The starting design is a 64-residue minibinder directed at a ribosomal protein eL8/eL30/eS12/Gadd45 domain-containing protein from Gemmatimonadota.

Target sequence: MSDGETLPPTLNEVMRRKVLGLVGLGARGRLVVIGVEQTKIAAQKGSLQLVLVAQDVSRHSLEKVVPVLRARKVEMVEWPSAAELGGAVGRDTTATIGIVDQALARGIRGAMAGATPAGDATRVSR

Starting binder sequence: DEELVREERREVKRFLRAEGIDPDDVDIDVRLRPDPDDPNGVIMIIRLRRGNDIVVFRIFWSLN

Predicted structure:
Amino acid sequence: MSDGETLPPTLNEVMRRKVLGLVGLGARGRLVVIGVEQTKIAAQKGSLQLVLVAQDVSRHSLEKVVPVLRARKVEMVEWPSAAELGGAVGRDTTATIGIVDQALARGIRGAMAGATPAGDATRVSR
Amino acid sequence: DEELVREERREVKRFLRAEGIDPDDVDIDVRLRPDPDDPNGVIMIIRLRRGNDIVVFRIFWSLN
């Protein structure tokens, strides 16, 4: 907190503040789904724009959701920790947060240094 | 793919400037790799380093 208030902030602090702030707002507005099971359901319905995946969870924890995300061509960002993701949405931990709202996903991508891979067709074509 | 890497580096620099961080102070390493678990997938790996302050994240997506 104090380092964020008394510049300069670390790179980690800057990214966490921007991204997790947006995630928290999204959770309050019901613009995200939280956890592996909800993320899988949203992926199957085709409602996901982006998924944040914790860096510090096992492949076993993700085995039921990641193949669905890949099959549905849902972009995944592996960052930050499960504790940080959980904290942003009022939980102790979570392995995933699925972003449903398109504008929120765009904001989160911008706060992650603008990584919009590849010609997101929605972004390029129209 | 070098176009994607170059574009990401540019976007990283824009983000850093918007946050009041001089991009020339940050070592920006962006790499693109095939996803070993998705035959149509790629992984972009972004590593930012300013002294001992390191952020690494990975972005996964499927091509067509």

All structures and binding outcomes here are computer predictions, not measurements.

The binder's third strand runs along a target strand, with binder Arg58 and Phe60 forming backbone hydrogen bonds to target Glu78 and Met76, respectively. Binder Val55, Phe57 and Ile59 cover a largely nonpolar surface that includes target Met15, Val77, Trp79 and Met112. The binder's first helix lies across target Ala111 to Ala115 and reaches target Val14 and Lys18. Binder Arg50 and Asp53 hold the target segment from Pro9 to Asn12, while an acidic binder loop meets target Arg59 and Arg70.

Each variant is built on, and compared with, the working design, meaning the best design so far.

## Variant 1: Phe60Tyr

Predicted affinity falls with Phe60Tyr. Tyrosine keeps the strand pairing and the contacts with target Met76 and Glu78, and adds a hydrogen bond to Glu78. However, binder Arg58 loses its salt bridge and packing with that same glutamate. The new bond may not repay what it displaces.

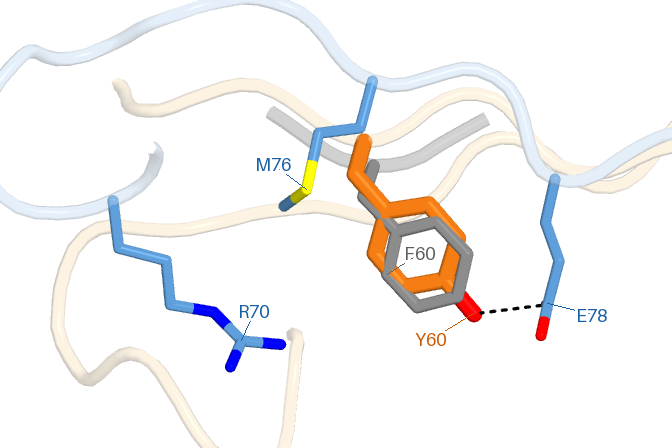
Phe60Tyr, with the old side chain in gray, the new one in orange, and target Arg70, Met76 and Glu78 in blue. In every panel, a dashed line is a polar contact in that particular model; only those that persist from model to model count as bonds in the text.

## Variant 2: Ile54Thr/Trp61Tyr

The pair Ile54Thr/Trp61Tyr is expected to hurt binding. Binder position 54 loses its backbone hydrogen bond to target Asn12. Where Trp61 lies against target Glu75, Pro117 and Ala118, the smaller tyrosine reaches only Glu75. Either loss could be responsible.

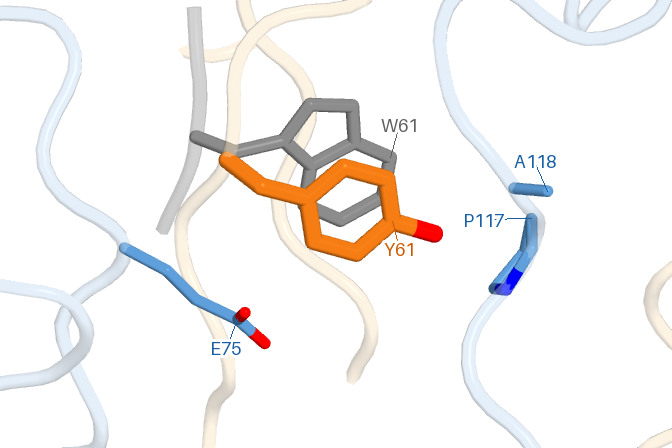
Trp61Tyr beside target Glu75, Pro117 and Ala118.

## Variant 3: Leu4Gln/Trp61Phe

Leu4Gln/Trp61Phe is predicted to destabilize the complex. Neither residue at binder position 4 makes lasting contact with the target, while Phe61 gives up target Pro117 and Ala118 and only grazes Glu75. The smaller ring is the likelier cause, although an effect of Gln4 on the binder's helix cannot be excluded.

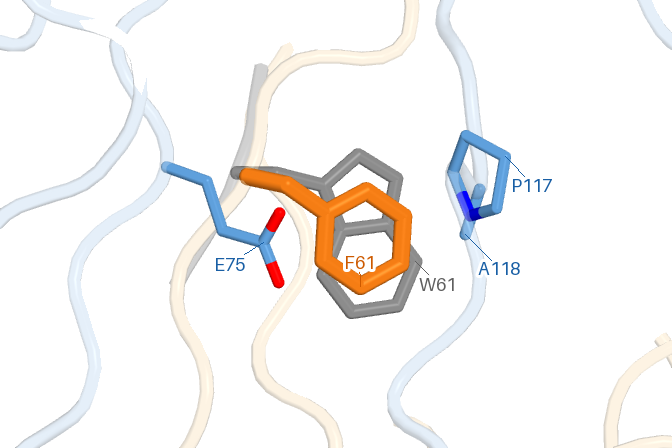
Trp61Phe with target Glu75, Pro117 and Ala118.

## Variant 4: Phe60Val

With Phe60Val, predicted affinity falls sharply. Phe60 rests against target Met76 and Glu78, but the variant cannot be placed reliably on the target, so its contacts are unknown. Valine generally suits a strand, yet its short, branched side chain may be unable to span this surface.

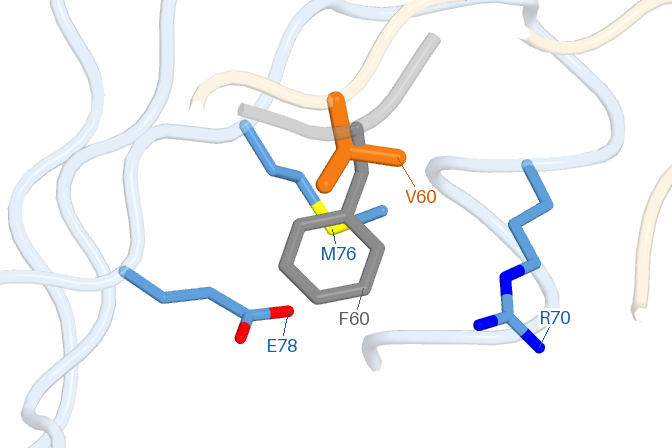
Phe60Val shown with target Arg70, Met76 and Glu78.

## Variant 5: Glu11Asp/Val26Met

Together, Glu11Asp/Val26Met are expected to hurt binding badly. In the working design, Glu11 touches target Gly114 and Val26 sits against target Leu11. The variant has no dependable bound structure, so the contacts cannot show whether the shorter acid, the longer loop side chain or both are responsible.

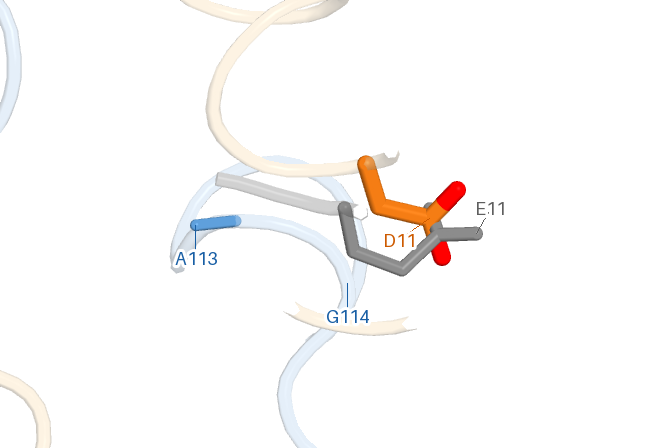
Glu11Asp near target Ala113 and Gly114.

## Variant 6: Glu8Asp

The single substitution Glu8Asp is predicted to destabilize the complex greatly. Glu8 forms a hydrogen bond to the backbone of target Ala115, whereas the variant's binding geometry is uncertain. Aspartate keeps the charge but is a methylene shorter and less favorable in a helix, so reach or helix stability may be what matters.

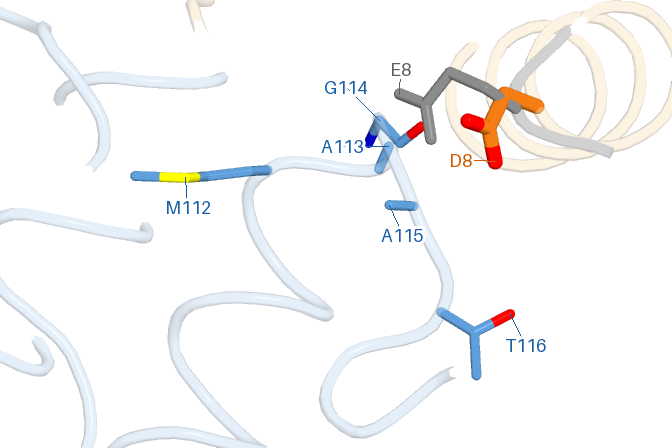
Glu8Asp alongside the target segment from Met112 to Thr116.

## Variant 7: Phe60Leu

Phe60Leu leaves predicted affinity essentially unchanged. Leucine preserves the backbone pairing and the contacts with target Met76 and Glu78, and binder Glu8 picks up a contact with target Gly114. Set beside the valine result, this suggests that position 60 needs sufficient length more than an aromatic ring. The starting sequence remains the working design.

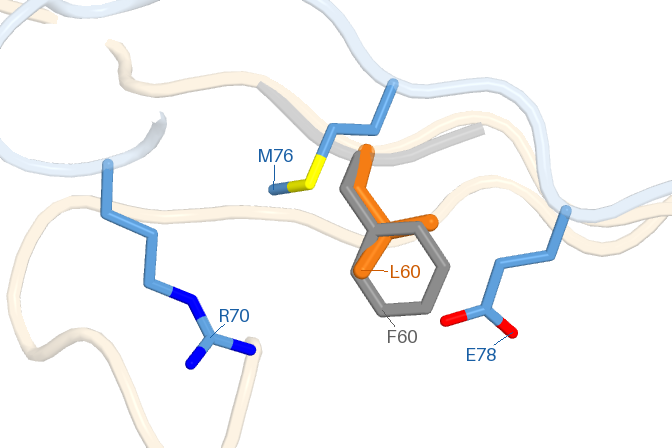
Phe60Leu beside target Arg70, Met76 and Glu78.

## Variant 8: Val12Trp

Predicted affinity rises with Val12Trp. Valine touches only target Ala113, while tryptophan keeps that contact and extends to Met15 and Met112. Flexible methionine side chains fit well against aromatic faces, and the indole probably buries nonpolar surface that valine leaves uncovered. Trp12 is carried forward in the new working design.

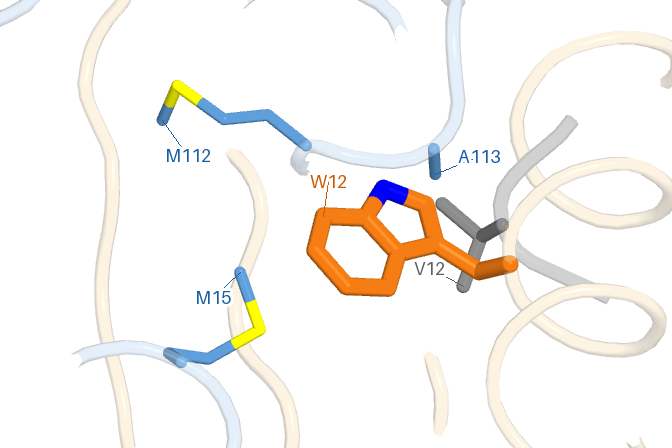
Val12Trp with target Met15, Met112 and Ala113.

## Variant 9: Phe15Trp/Ser62His

Combining Phe15Trp/Ser62His is expected to hurt. Trp15 retains target Val14, Met15 and Lys18, adds Ala113, and trades packing on Ala111 for a hydrogen bond to its backbone. His62 touches target Lys73, as serine does. Binder Glu8, however, loses its hydrogen bond to target Ala115. The bulkier ring may shift the helix, but neither substitution is tested alone.

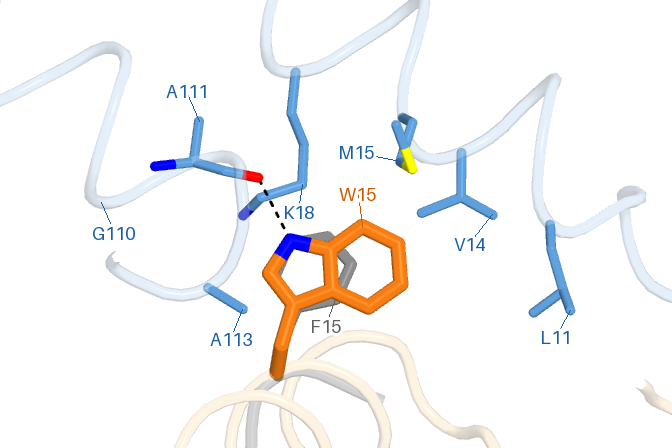
Phe15Trp among target residues including Val14, Met15, Lys18, Ala111 and Ala113.

## Variant 10: Asp35Gly/Val56Thr

For Asp35Gly/Val56Thr, predicted affinity falls. Glycine removes the salt bridge from binder Asp35 to target Arg70 and may loosen the loop. Thr56 keeps the backbone hydrogen bond to target Gln55. The visible loss is thus in the loop, though a cost from the more polar strand residue remains possible.

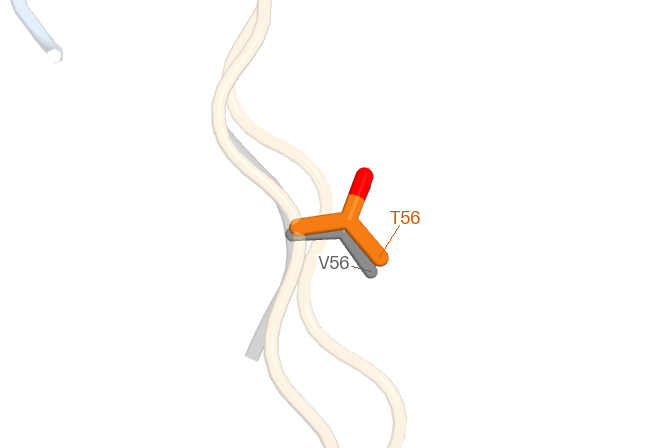
Val56Thr, with no target residue close enough to be drawn.

## Variant 11: Glu19Tyr

Glu19Tyr is predicted to destabilize the complex severely. In the working design, Glu19 forms salt bridges with target Arg17 and Lys18 and lies against Val14 and Lys18. Tyrosine keeps the packing but cannot pair with the charges, which suggests that this basic patch calls for an acidic partner.

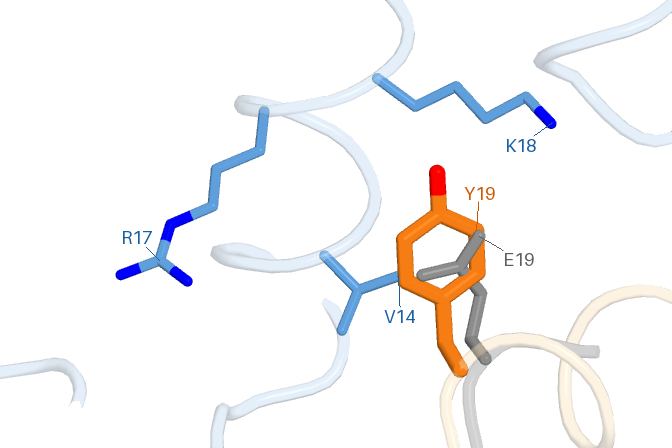
Glu19Tyr facing target Val14, Arg17 and Lys18.

## Variant 12: Arg58Leu

A large fall in predicted affinity follows Arg58Leu. The backbone hydrogen bond to target Glu78 survives, but the salt bridge to its side chain disappears. Leucine probably makes a poor neighbor for the carboxylate, offering neither positive charge nor polar groups.

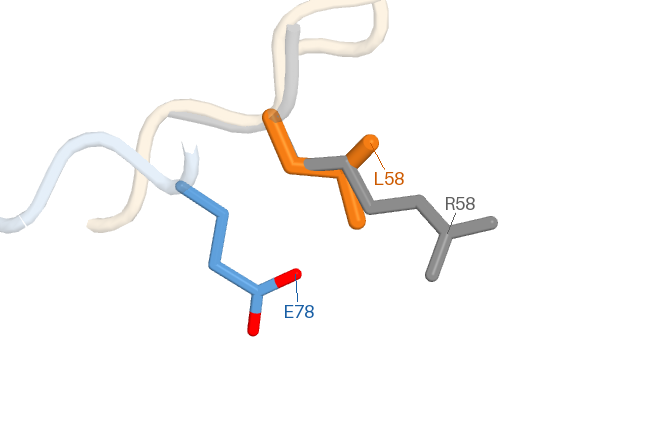
Arg58Leu opposite target Glu78.

## Variant 13: Phe15His/Leu16Tyr

The double substitution Phe15His/Leu16Tyr is expected to hurt binding. Phe15 covers target Val14, Met15, Lys18 and Ala111, whereas the smaller, more polar histidine meets only Ala113. Tyr16 settles against target Leu11, which Leu16 merely brushes. That gain apparently does not make up for the uncovered nonpolar patch, although the effects cannot be separated.

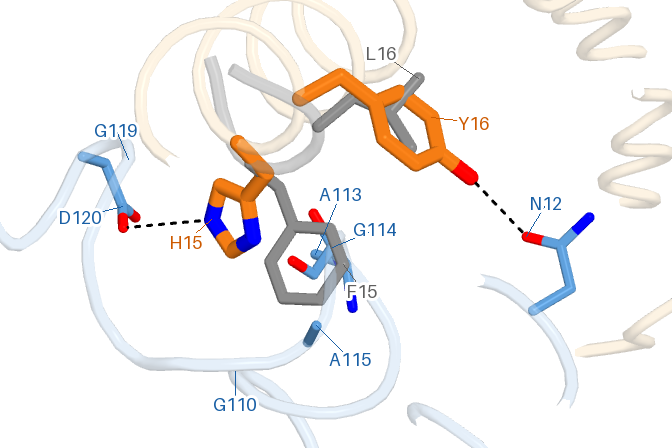
Phe15His/Leu16Tyr, with the old binder laid onto the new pose, near target residues including Asn12, Gly110 and Ala113.

## Variant 14: Ile59Tyr

Ile59Tyr is predicted to destabilize the complex. Both side chains contact target Val77, but tyrosine exchanges Glu75 for Thr116. This trade does not clearly explain the result. A compact, branched aliphatic residue may simply fit better beside the paired strands.

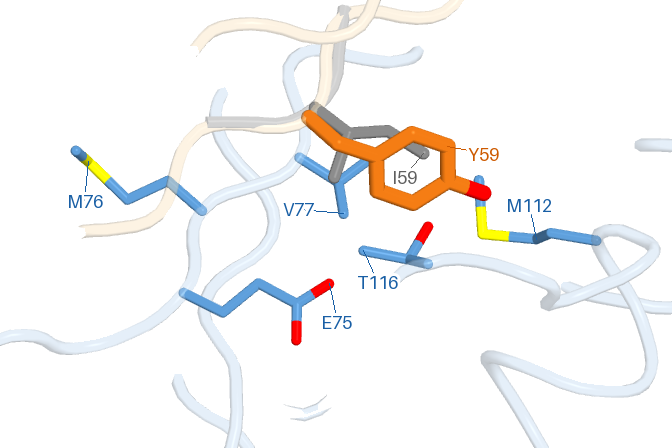
Ile59Tyr with target Glu75, Met76, Val77, Met112 and Thr116.

## Variant 15: Trp12Ser/Trp61Phe

Predicted affinity falls when Trp12Ser/Trp61Phe is introduced. Ser12 loses target Met15 and Met112 and scarcely reaches Ala113, while Phe61 keeps target Pro117 but loses Glu75. Elsewhere, binder Val55 gains contact with target Met15, but binder Phe15 parts from target Lys18, and binder Ile54 loses its backbone hydrogen bond to target Asn12. Removing either indole could contribute.

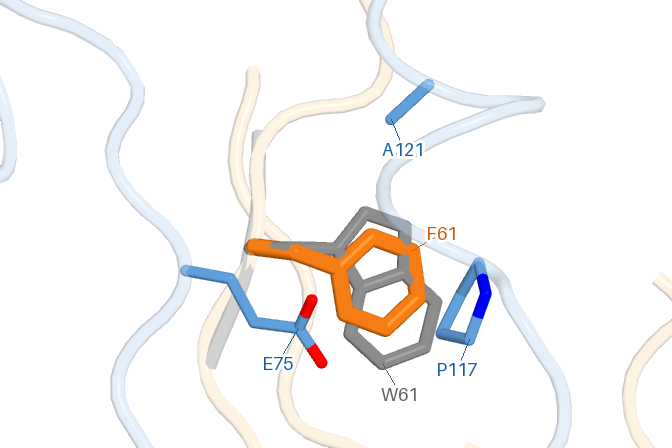
Trp61Phe near target Glu75, Pro117 and Ala121.

## Variant 16: Glu8Gln/Phe60Tyr

The pair Glu8Gln/Phe60Tyr is expected to help binding. Gln8, as long as glutamate but neutral, stays against target Ala115 and moves its hydrogen bond from that residue's backbone to the backbone of Gly114. Tyr60 again bonds to target Glu78 while binder Arg58 loses its salt bridge, and binder Trp61 loses contact with target Glu75.

Because Phe60Tyr alone is unfavorable in the starting design, Gln8 may supply the gain, perhaps because an amide can both donate and accept hydrogen bonds. Yet Gln8 is never tested alone, and Trp12 is now present, so the credit stays with the pair. Both substitutions join the working design.

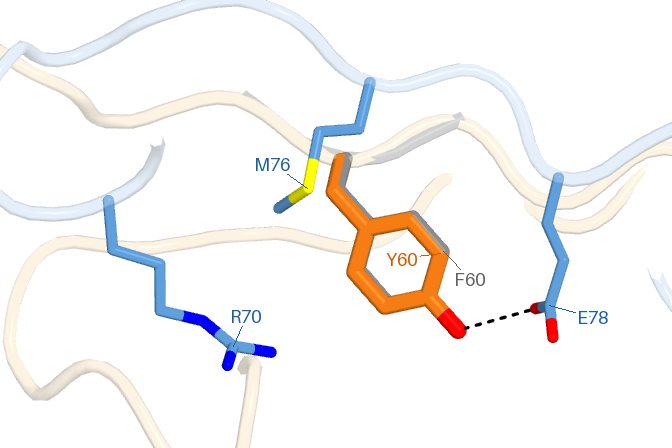
Phe60Tyr beside target Arg70, Met76 and Glu78.

## Variant 17: Glu19Asn

With Glu19Asn, predicted affinity falls steeply. Asparagine still touches target Val14 but loses the packing against Lys18 and the salt bridges to Arg17 and Lys18. A new contact between binder Ile21 and target Leu11 does not compensate. Large and small neutral replacements both fare poorly here, strengthening the inference that charge matters.

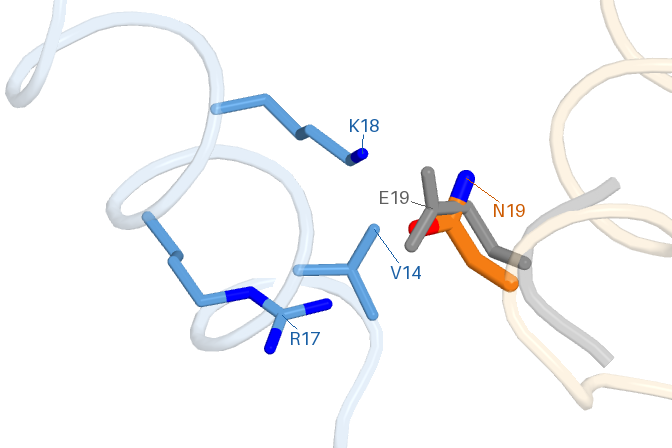
Glu19Asn facing target Val14, Arg17 and Lys18.

## Variant 18: Ile21Leu/Asp53His

Ile21Leu/Asp53His is predicted to destabilize the complex strongly. Leu21 rests against target Pro9 and Val14, where isoleucine only skims Leu11 and Val14. His53 keeps contact with target Thr10 but loses aspartate's packing on Leu11 and its hydrogen bonds to the Leu11 backbone and Asn12. The backbone bond from binder Ile54 to target Asn12 also goes. A small carboxylate suits the start of a helix, so disruption of this network is the likelier cause, though it is not isolated.

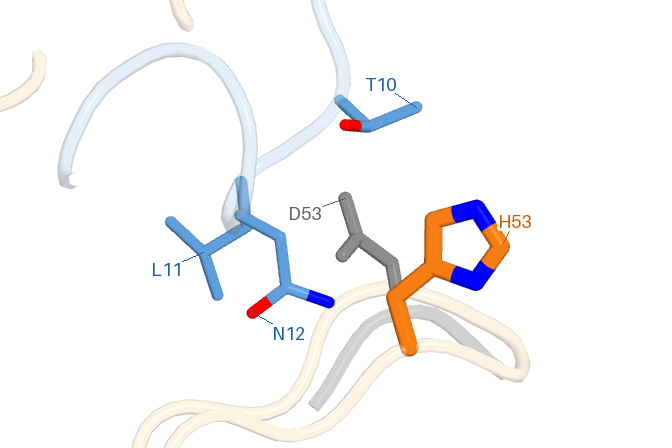
Asp53His beside target Thr10, Leu11 and Asn12.

## The resulting design and what the target favors

The best design overall is variant 16, which carries Glu8Gln/Val12Trp/Phe60Tyr relative to the start. Its predicted affinity is far higher than that of the starting design, and its interface is modelled with confidence.

Final binder sequence: DEELVREQRREWKRFLRAEGIDPDDVDIDVRLRPDPDDPNGVIMIIRLRRGNDIVVFRIYWSLN

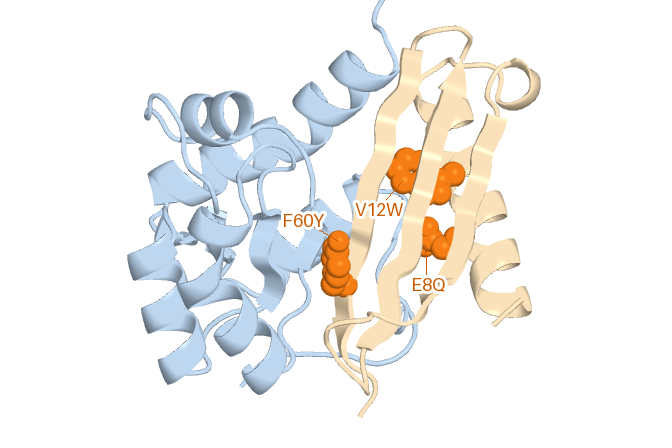
The whole final complex, with the target in pale blue, the binder in pale orange and the side chains that differ from the start as orange spheres.

The predictions favor a binder that pairs a strand with target Met76 to Glu78 and covers the nonpolar surface around target Met15 and Met112. Binder Trp12 and Phe15 provide that cover from the helix, with Val55, Phe57 and Ile59 alongside on the strand. Binder position 60 appears to need length: leucine matches phenylalanine, and tyrosine is favored in the company of Gln8 and Trp12. Tryptophan seems preferable at position 61, although its replacements always come with other substitutions.

Around this core, the predictions favor specific polar partners: binder Glu19 for target Arg17 and Lys18, binder Asp53 for target Leu11 and Asn12, and probably binder Asp35 for target Arg70. Binder position 8 suits a polar side chain long enough to reach the target backbone at Gly114 or Ala115. Arginine is preferred to leucine at binder position 58, even though the final design lacks its salt bridge.

The changes to avoid, by these predictions, are neutralizing binder position 19, shortening position 8 to aspartate or position 60 to valine, and disturbing the hydrogen bonds around position 53. Added bulk is expected to help at position 12, where it reaches more nonpolar surface, but the variants with larger rings at positions 15 and 59 are disfavored.